Client: The target is bacteriohemerythrin from Maridesulfovibrio: MYRIKWNDKYSTGNVEIDKQHMQLFEIFNEYLAEKKKRSSLKYLILSIDLLGYCQEHFKTEEQLMLSANYPFFEEHKSEHANIYAAVENLVNKVYNGDSIDDVAADEFLFSWVEQHIVKKDCDVIEWINNGRI

The starting minibinder is: QRSSSDLKALTRAIWDLFENGPDFEDLAKILRRALGGDDAKDLEVIALGLAKYVFEKLRRGRRDSKETREVLKLLDEIADKIEEQQ

In silico complex, binder last:
Amino acid sequence: MYRIKWNDKYSTGNVEIDKQHMQLFEIFNEYLAEKKKRSSLKYLILSIDLLGYCQEHFKTEEQLMLSANYPFFEEHKSEHANIYAAVENLVNKVYNGDSIDDVAADEFLFSWVEQHIVKKDCDVIEWINNGRI
Amino acid sequence: QRSSSDLKALTRAIWDLFENGPDFEDLAKILRRALGGDDAKDLEVIALGLAKYVFEKLRRGRRDSKETREVLKLLDEIADKIEEQQ
Repeated sequence: MYRIKWNDKYSTGNVEIDKQHMQLFEIFNEYLAEKKKRSSLKYLILSIDLLGYCQEHFKTEEQLMLSANYPFFEEHKSEHANIYAAVENLVNKVYNGDSIDDVAADEFLFSWVEQHIVKKDCDVIEWINNGRI
Repeated sequence: QRSSSDLKALTRAIWDLFENGPDFEDLAKILRRALGGDDAKDLEVIALGLAKYVFEKLRRGRRDSKETREVLKLLDEIADKIEEQQ
């Protein structure tokens, strides 16, 4: 079973952002565990919780970028919107009772989230800490 | 004791509370009364209605995230109750 373990490669160096990323991983791992059990109601609840947490988390990052005048805000926000739409599609599939056995789609979505965290979110914090440029 | 024929009216009332002025304590009171008296089929219909409502509010970006989390916690309690009855 696919599980995502937090380690230092995900750390942005910002305590609040790192805490939110850890929580996002935990929600996704719980979603995968409930998917394996084939519990339709709990599975649906966790998919909606994932969507709501993404919205709150992306809002936090976007507010941070705005307050710091981050120069690549629009590109970063656009990727947030694309990830959110993919999670929204996941919720639609769960609600409609689509195939539970599609592990590859879940792994693709989370690999995309991992890449966003490791590359894009770290760039924001690095710019804030060094870039006042 | 609530009959299953009232579930659509309850779902409508939940929708109206979220749209027009959230007295979340009143909603929680109604749902907890349903948990105490209803069979798993009635609880499942209520839970699916709430889940759909929360999903639509998140899709529109118009929900207070604190209320969303509280409703999701209540949905989790309902799901546990349903599993205990099965």

Where do they meet?

Consultant: Binder helices 3 and 4 cover a helical target surface, where hydrophobic Leu41, Leu44, Ile45, Ile48 and Leu51 lie among charged Lys42, Asp49, Glu56 and Glu88. Every structure and outcome here is computed, not measured.

Client: Each step alters the best design so far. In binder helix 4, Arg69 forms a salt bridge with target Glu56, and Leu75 touches target Ile45. What does changing arginine 69 to tyrosine and leucine 75 to histidine do to the complex?

Consultant: It is predicted to weaken it. No reliable pose emerges, but losing both a charge pair and hydrophobic packing may be responsible.

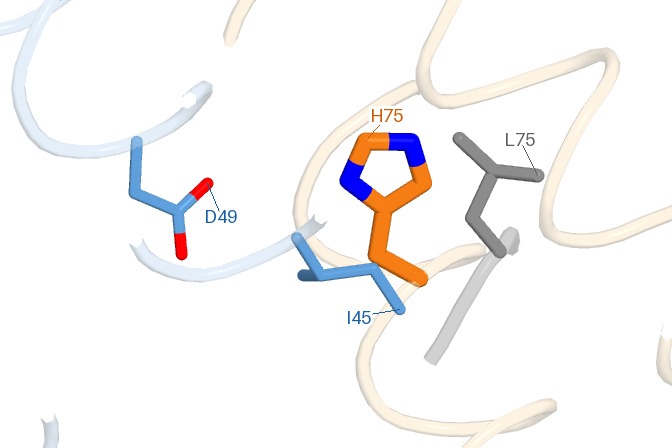
Leucine 75 to histidine near target Ile45 and Asp49, with the old side chain gray, the new orange and target residues blue. Only one of the repeated predictions is pictured each time, with dashes for its possible hydrogen bonds; a bond that most other predictions lack is treated as absent in the text.

Client: Loop residue Gly61 grazes target Gln55. Is glycine 61 to alanine likely to strengthen binding?

Consultant: No, the prediction is neutral. Alanine finds no lasting contact, and glycine stays.

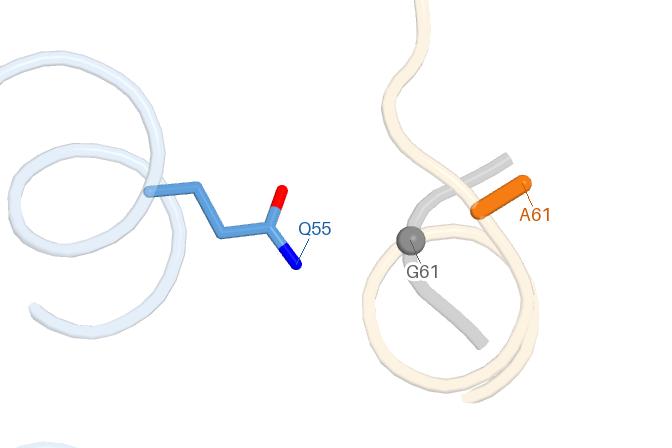
Glycine 61 to alanine, beside target Gln55.

Client: Leu58 in helix 3 touches target Leu51 and Gly52, with backbone hydrogen bonds to Gln55 and Tyr84; Thr68 in helix 4 has no stable contact. How would leucine 58 to isoleucine and threonine 68 to arginine change the interaction?

Consultant: They are predicted to strengthen it, and both are kept. Ile58 retains all but the Tyr84 bond. Arg68 lies against target Gly52, hydrogen-bonds to its backbone and pairs with Glu56. Arginine's reach plausibly helps, though neither change is tested alone.

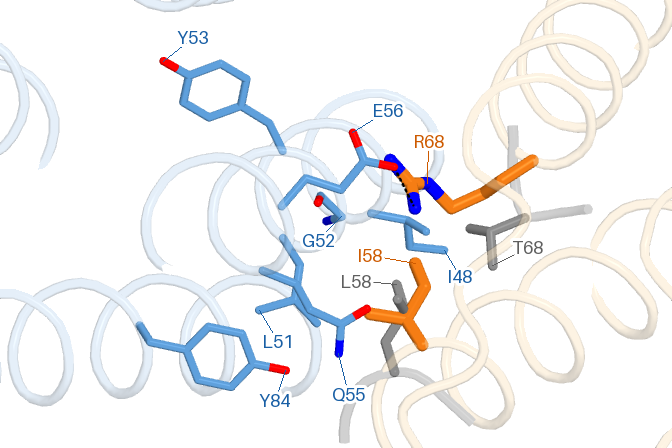
Leucine 58 to isoleucine and threonine 68 to arginine, around target Leu51, Gly52, Gln55 and Glu56.

Client: Ala51 touches target Leu44, Arg69 pairs with target Glu56, and Ala79 meets target Leu41 and Lys42. What do alanine 51 to serine, arginine 69 to lysine and alanine 79 to glycine do?

Consultant: They weaken the modelled complex. Ser51 and Gly79 only skim the target, and Lys69 loses the salt bridge. Looser packing and a less stable helix could both contribute.

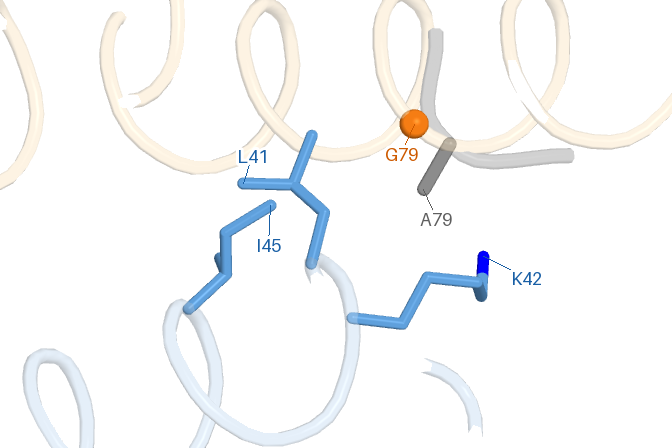
Alanine 79 to glycine, near target Leu41, Lys42 and Ile45.

Client: Ala47 rests on target Leu41, which Ile82 brushes, and Arg68 holds target Gly52 and Glu56. Are alanine 47 to arginine, arginine 68 to alanine and isoleucine 82 to glutamine likely to help?

Consultant: No, predicted binding is far weaker, with no dependable pose. Arginine may crowd target Leu41, while Ala68 cannot replace the lost polar contacts.

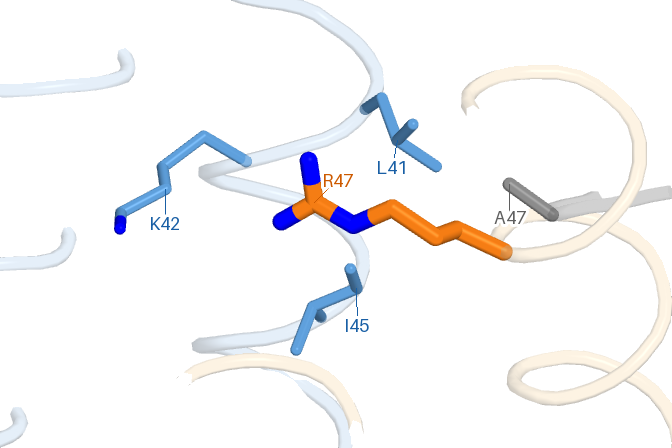
Alanine 47 to arginine, near target Leu41, Lys42 and Ile45.

Client: Lys52 contacts target Tyr95, Ser65 target Glu56, and Leu72 target Ile48 and Asp49. How would lysine 52 to tyrosine, serine 65 to threonine and leucine 72 to aspartate affect the interaction?

Consultant: They are expected to weaken it greatly. The pose is uncertain, but Asp72 would probably put negative charge against hydrophobic Ile48 and acidic Asp49.

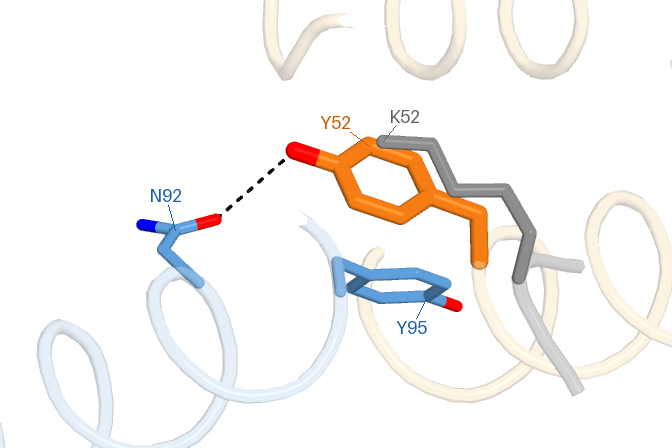
Lysine 52 to tyrosine, beside target Asn92 and Tyr95.

Client: Loop residue Arg63 sits near like-charged target Lys59, Leu72 covers target Ile48 and Asp49, and Glu83 hydrogen-bonds to target Ser39 and touches Lys42. What do arginine 63 to leucine, leucine 72 to phenylalanine and glutamate 83 to aspartate do?

Consultant: They weaken predicted binding. Phe72 adds target Ile45, and binder Leu48 and Arg68 reach target Tyr95 and Tyr53 respectively. However, Leu63 has no steady partner and the shorter Asp83 loses its hydrogen bond, so those gains may be outweighed.

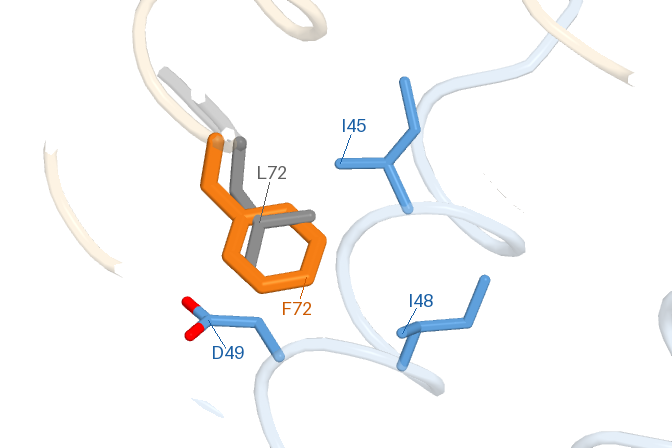
Leucine 72 to phenylalanine, against target Ile45, Ile48 and Asp49.

Client: With Gly61 near target Gln55, Arg68 on target Gly52 and Glu56, and Leu72 as before, are glycine 61 to asparagine, arginine 68 to asparagine and leucine 72 to phenylalanine likely to strengthen binding?

Consultant: No, it is computed to be much weaker. Asn61 and Phe72 keep the same neighbours, but Asn68 disengages, suggesting that arginine's length and charge matter.

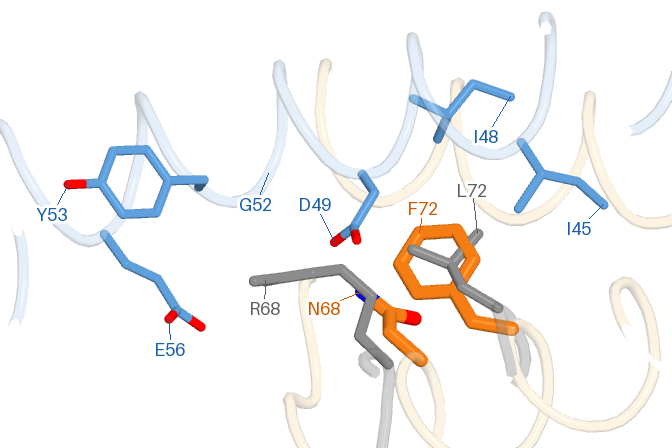
Leucine 72 to phenylalanine and arginine 68 to asparagine, near target Ile48, Asp49, Gly52 and Glu56.

Client: Asp38, in a loop, has no regular target contact. How would aspartate 38 to proline change the interaction?

Consultant: Hardly at all, by prediction. Proline doesn't engage the target either, and is not kept.

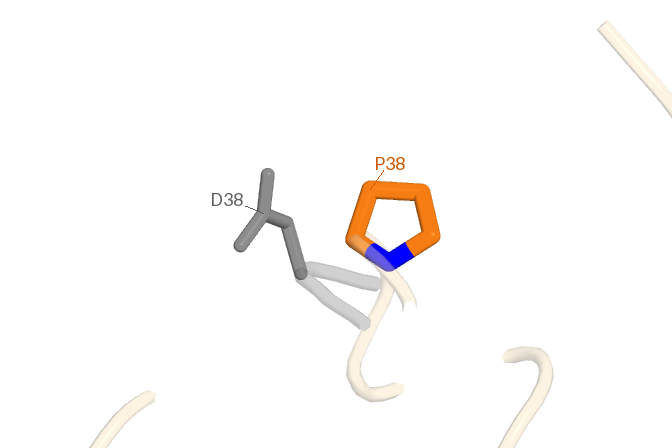
Aspartate 38 to proline, with no target residue close enough to draw.

Client: Ser65 in helix 4 leans on target Glu56. What does serine 65 to alanine do to the complex's strength?

Consultant: Nothing notable is predicted. Alanine makes the same contact, so the hydroxyl seems dispensable. Serine stays.

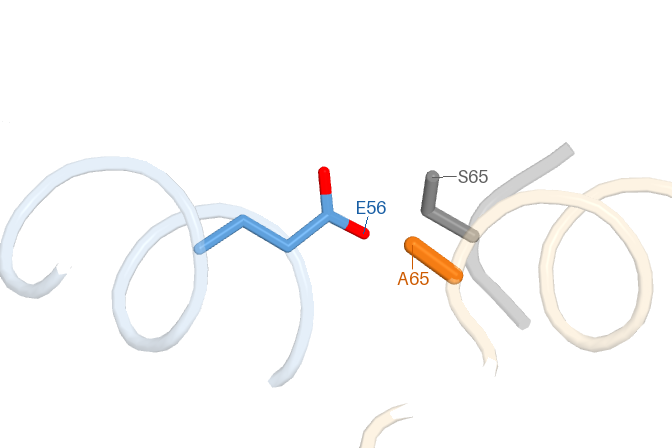
Serine 65 to alanine, beside target Glu56.

Client: Arg59 in helix 3 now forms a salt bridge with target Glu88. Is arginine 59 to glutamine likely to strengthen binding?

Consultant: Yes, the prediction improves, and the change carries forward. Gln59 hydrogen-bonds to Glu88 instead. Perhaps a shorter, neutral side chain fits this spacing better.

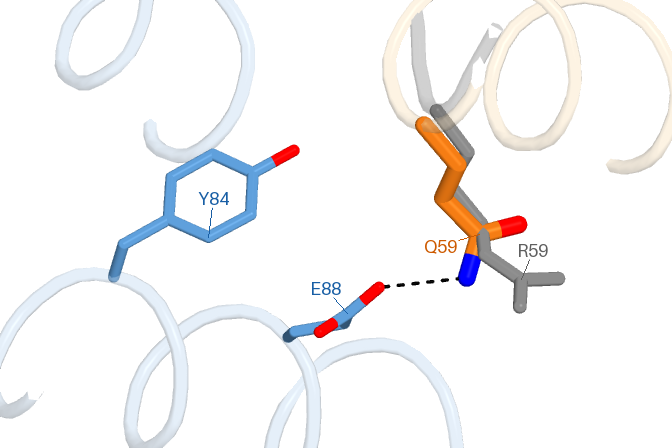
Arginine 59 to glutamine, near target Tyr84 and Glu88.

Client: Loop residue Arg62 brushes target Gln55, Ser65 touches target Glu56, and Gln85 in helix 4 lacks a steady partner. How would arginine 62 to aspartate, serine 65 to proline and glutamine 85 to leucine affect the interaction?

Consultant: They are expected to strengthen it, and all are kept. Their own contacts are unchanged, but binder Arg63 gains a salt bridge to target Glu56. Aspartate and proline might settle the loop and the start of helix 4.

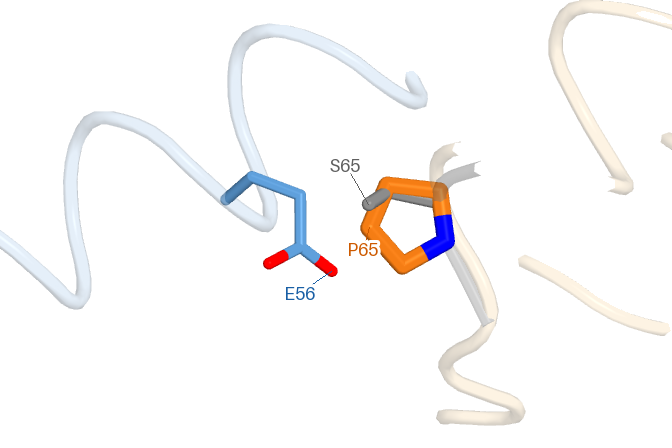
Serine 65 to proline, beside target Glu56.

Client: In helix 3, Lys52 meets target Tyr95, and Phe55 spans target Ile48, Leu51, Glu88, Val91 and Asn92. Arg68 still holds target Gly52. What do lysine 52 to tryptophan, phenylalanine 55 to asparagine and arginine 68 to serine do?

Consultant: They sharply weaken the modelled complex. Trp52 keeps Tyr95, but Asn55 retains only Ile48, and Ser68 disengages. Binder Gln59 also loses its hydrogen bond. Stripping away both the ring and the arginine probably explains the drop.

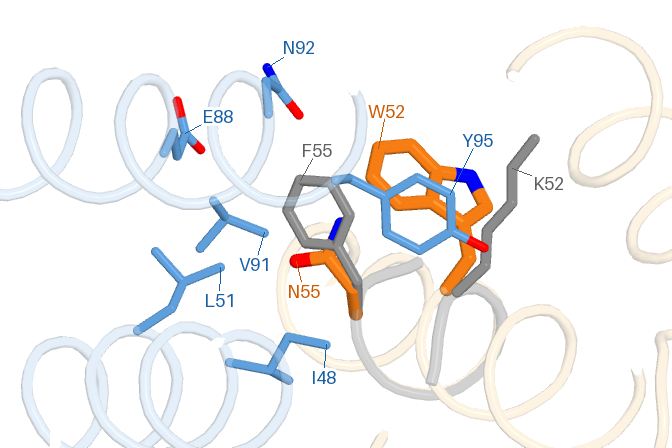
Phenylalanine 55 to asparagine and lysine 52 to tryptophan, around target Ile48, Leu51, Val91 and Tyr95.

Client: From those same contacts, with Pro65 on target Glu56, are lysine 52 to glutamate, phenylalanine 55 to tryptophan and proline 65 to alanine likely to help?

Consultant: No, predicted binding weakens. Glu52 hydrogen-bonds to target Tyr95, while Trp55 gains Tyr95 but loses Leu51 and Glu88. The larger ring may fit less well.

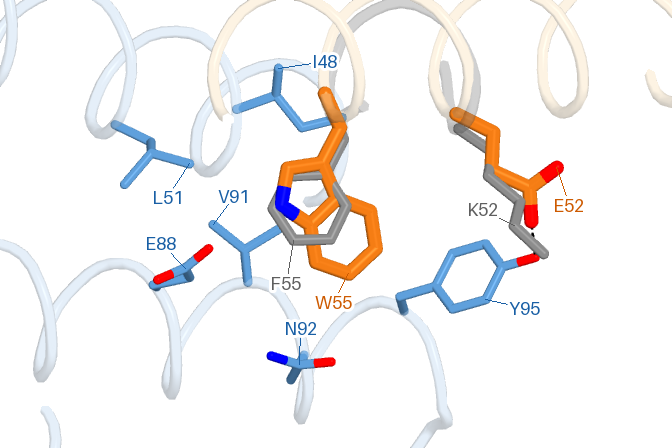
Phenylalanine 55 to tryptophan and lysine 52 to glutamate, around target Leu51, Glu88, Val91 and Tyr95.

Client: Leu27 in helix 2 makes no consistent target contact; Leu72 now covers target Ile45, Ile48 and Asp49. How would leucine 27 to alanine and leucine 72 to phenylalanine change the interaction?

Consultant: They are predicted to weaken it greatly. The contacts stay the same and don't explain this. Ala27 might leave a cavity in the binder's core.

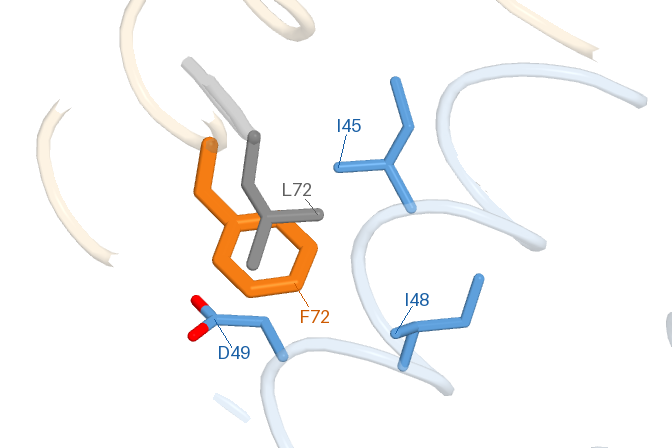
Leucine 72 to phenylalanine, beside target Ile45, Ile48 and Asp49.

Client: Arg68 bonds to target Gly52, and Asp76, further along helix 4, pairs with target Lys42. What do arginine 68 to valine and aspartate 76 to leucine do?

Consultant: They lower the computed binding strength. Leu76 touches target Lys42, Ile45 and Leu46, but Val68 loses contact and binder Arg63 loses its salt bridge. The added packing apparently cannot replace the polar links.

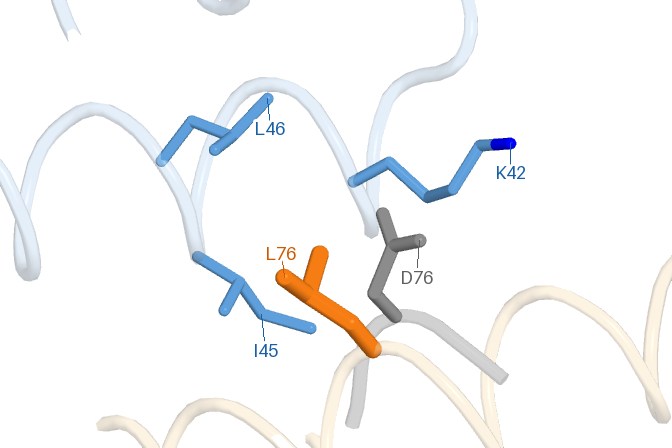
Aspartate 76 to leucine, near target Lys42, Ile45 and Leu46.

Client: Leu48 in helix 3 skims target Leu41, Leu44 and Tyr95, Asp62 grazes target Gln55, and Lys73 has no stable contact. Are leucine 48 to arginine, aspartate 62 to glutamate and lysine 73 to arginine likely to strengthen binding?

Consultant: Yes, that is the prediction, and all are kept. Arg48 hydrogen-bonds to target Ser40, and binder Arg69 settles against target Asp49, while Glu62 and Arg73 add no contacts. Trading marginal packing for a hydrogen bond may help, though the changes' contributions cannot be separated.

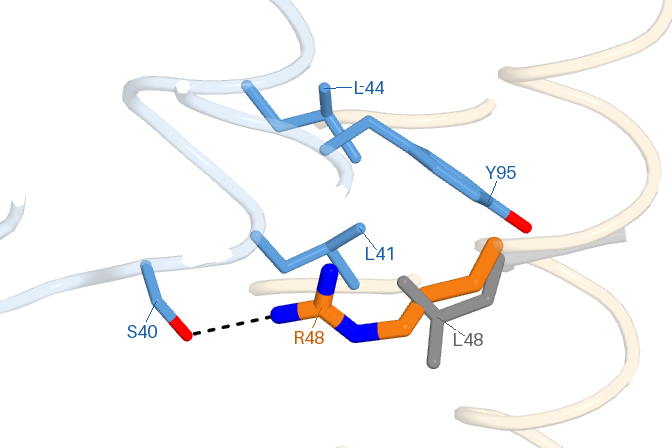
Leucine 48 to arginine, near target Ser40, Leu41, Leu44 and Tyr95.

Client: Which design is best overall?

Consultant: The one carrying Arg48, Ile58, Gln59, Glu62, Pro65, Arg68, Arg73 and Leu85. Its interface is confidently modelled, and it is predicted to bind far better than the start: QRSSSDLKALTRAIWDLFENGPDFEDLAKILRRALGGDDAKDLEVIARGLAKYVFEKIQRGERDPKERREVLRLLDEIADKIEELQ

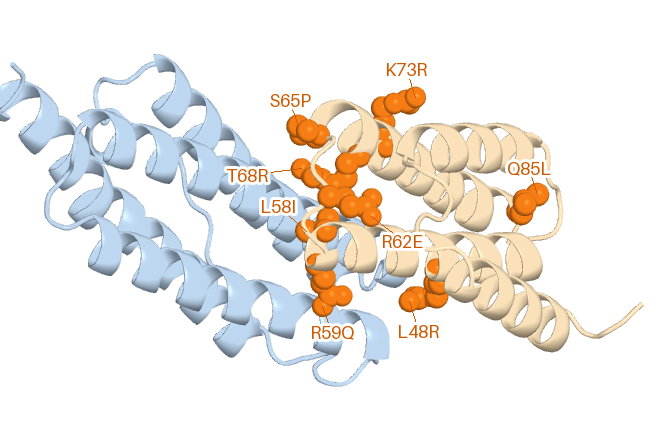
The final complex, with the target pale blue, the binder pale orange and side chains that differ from the start as orange spheres.

Client: What does this target want from a binder?

Consultant: The predictions favor a hydrophobic centre: binder Phe55, Ile58, Leu72 and Leu75 over target Ile45, Ile48, Leu51 and Val91, with small binder Ala47 and Ala79 against target Leu41.

Around it, they favor polar partners of the right length: Arg68 for the backbone of target Gly52, Gln59 for target Glu88, Arg48 for target Ser40, Arg63 and Arg69 for target Glu56 and Asp49, and Asp76 and Asp80 for target Lys42.

They disfavor designs that shorten binder Arg68 or Leu27, resize Phe55, replace Leu72 with phenylalanine or aspartate, or trade salt bridges for hydrophobic contact. Those warnings all come from combined changes, so each remains an inference.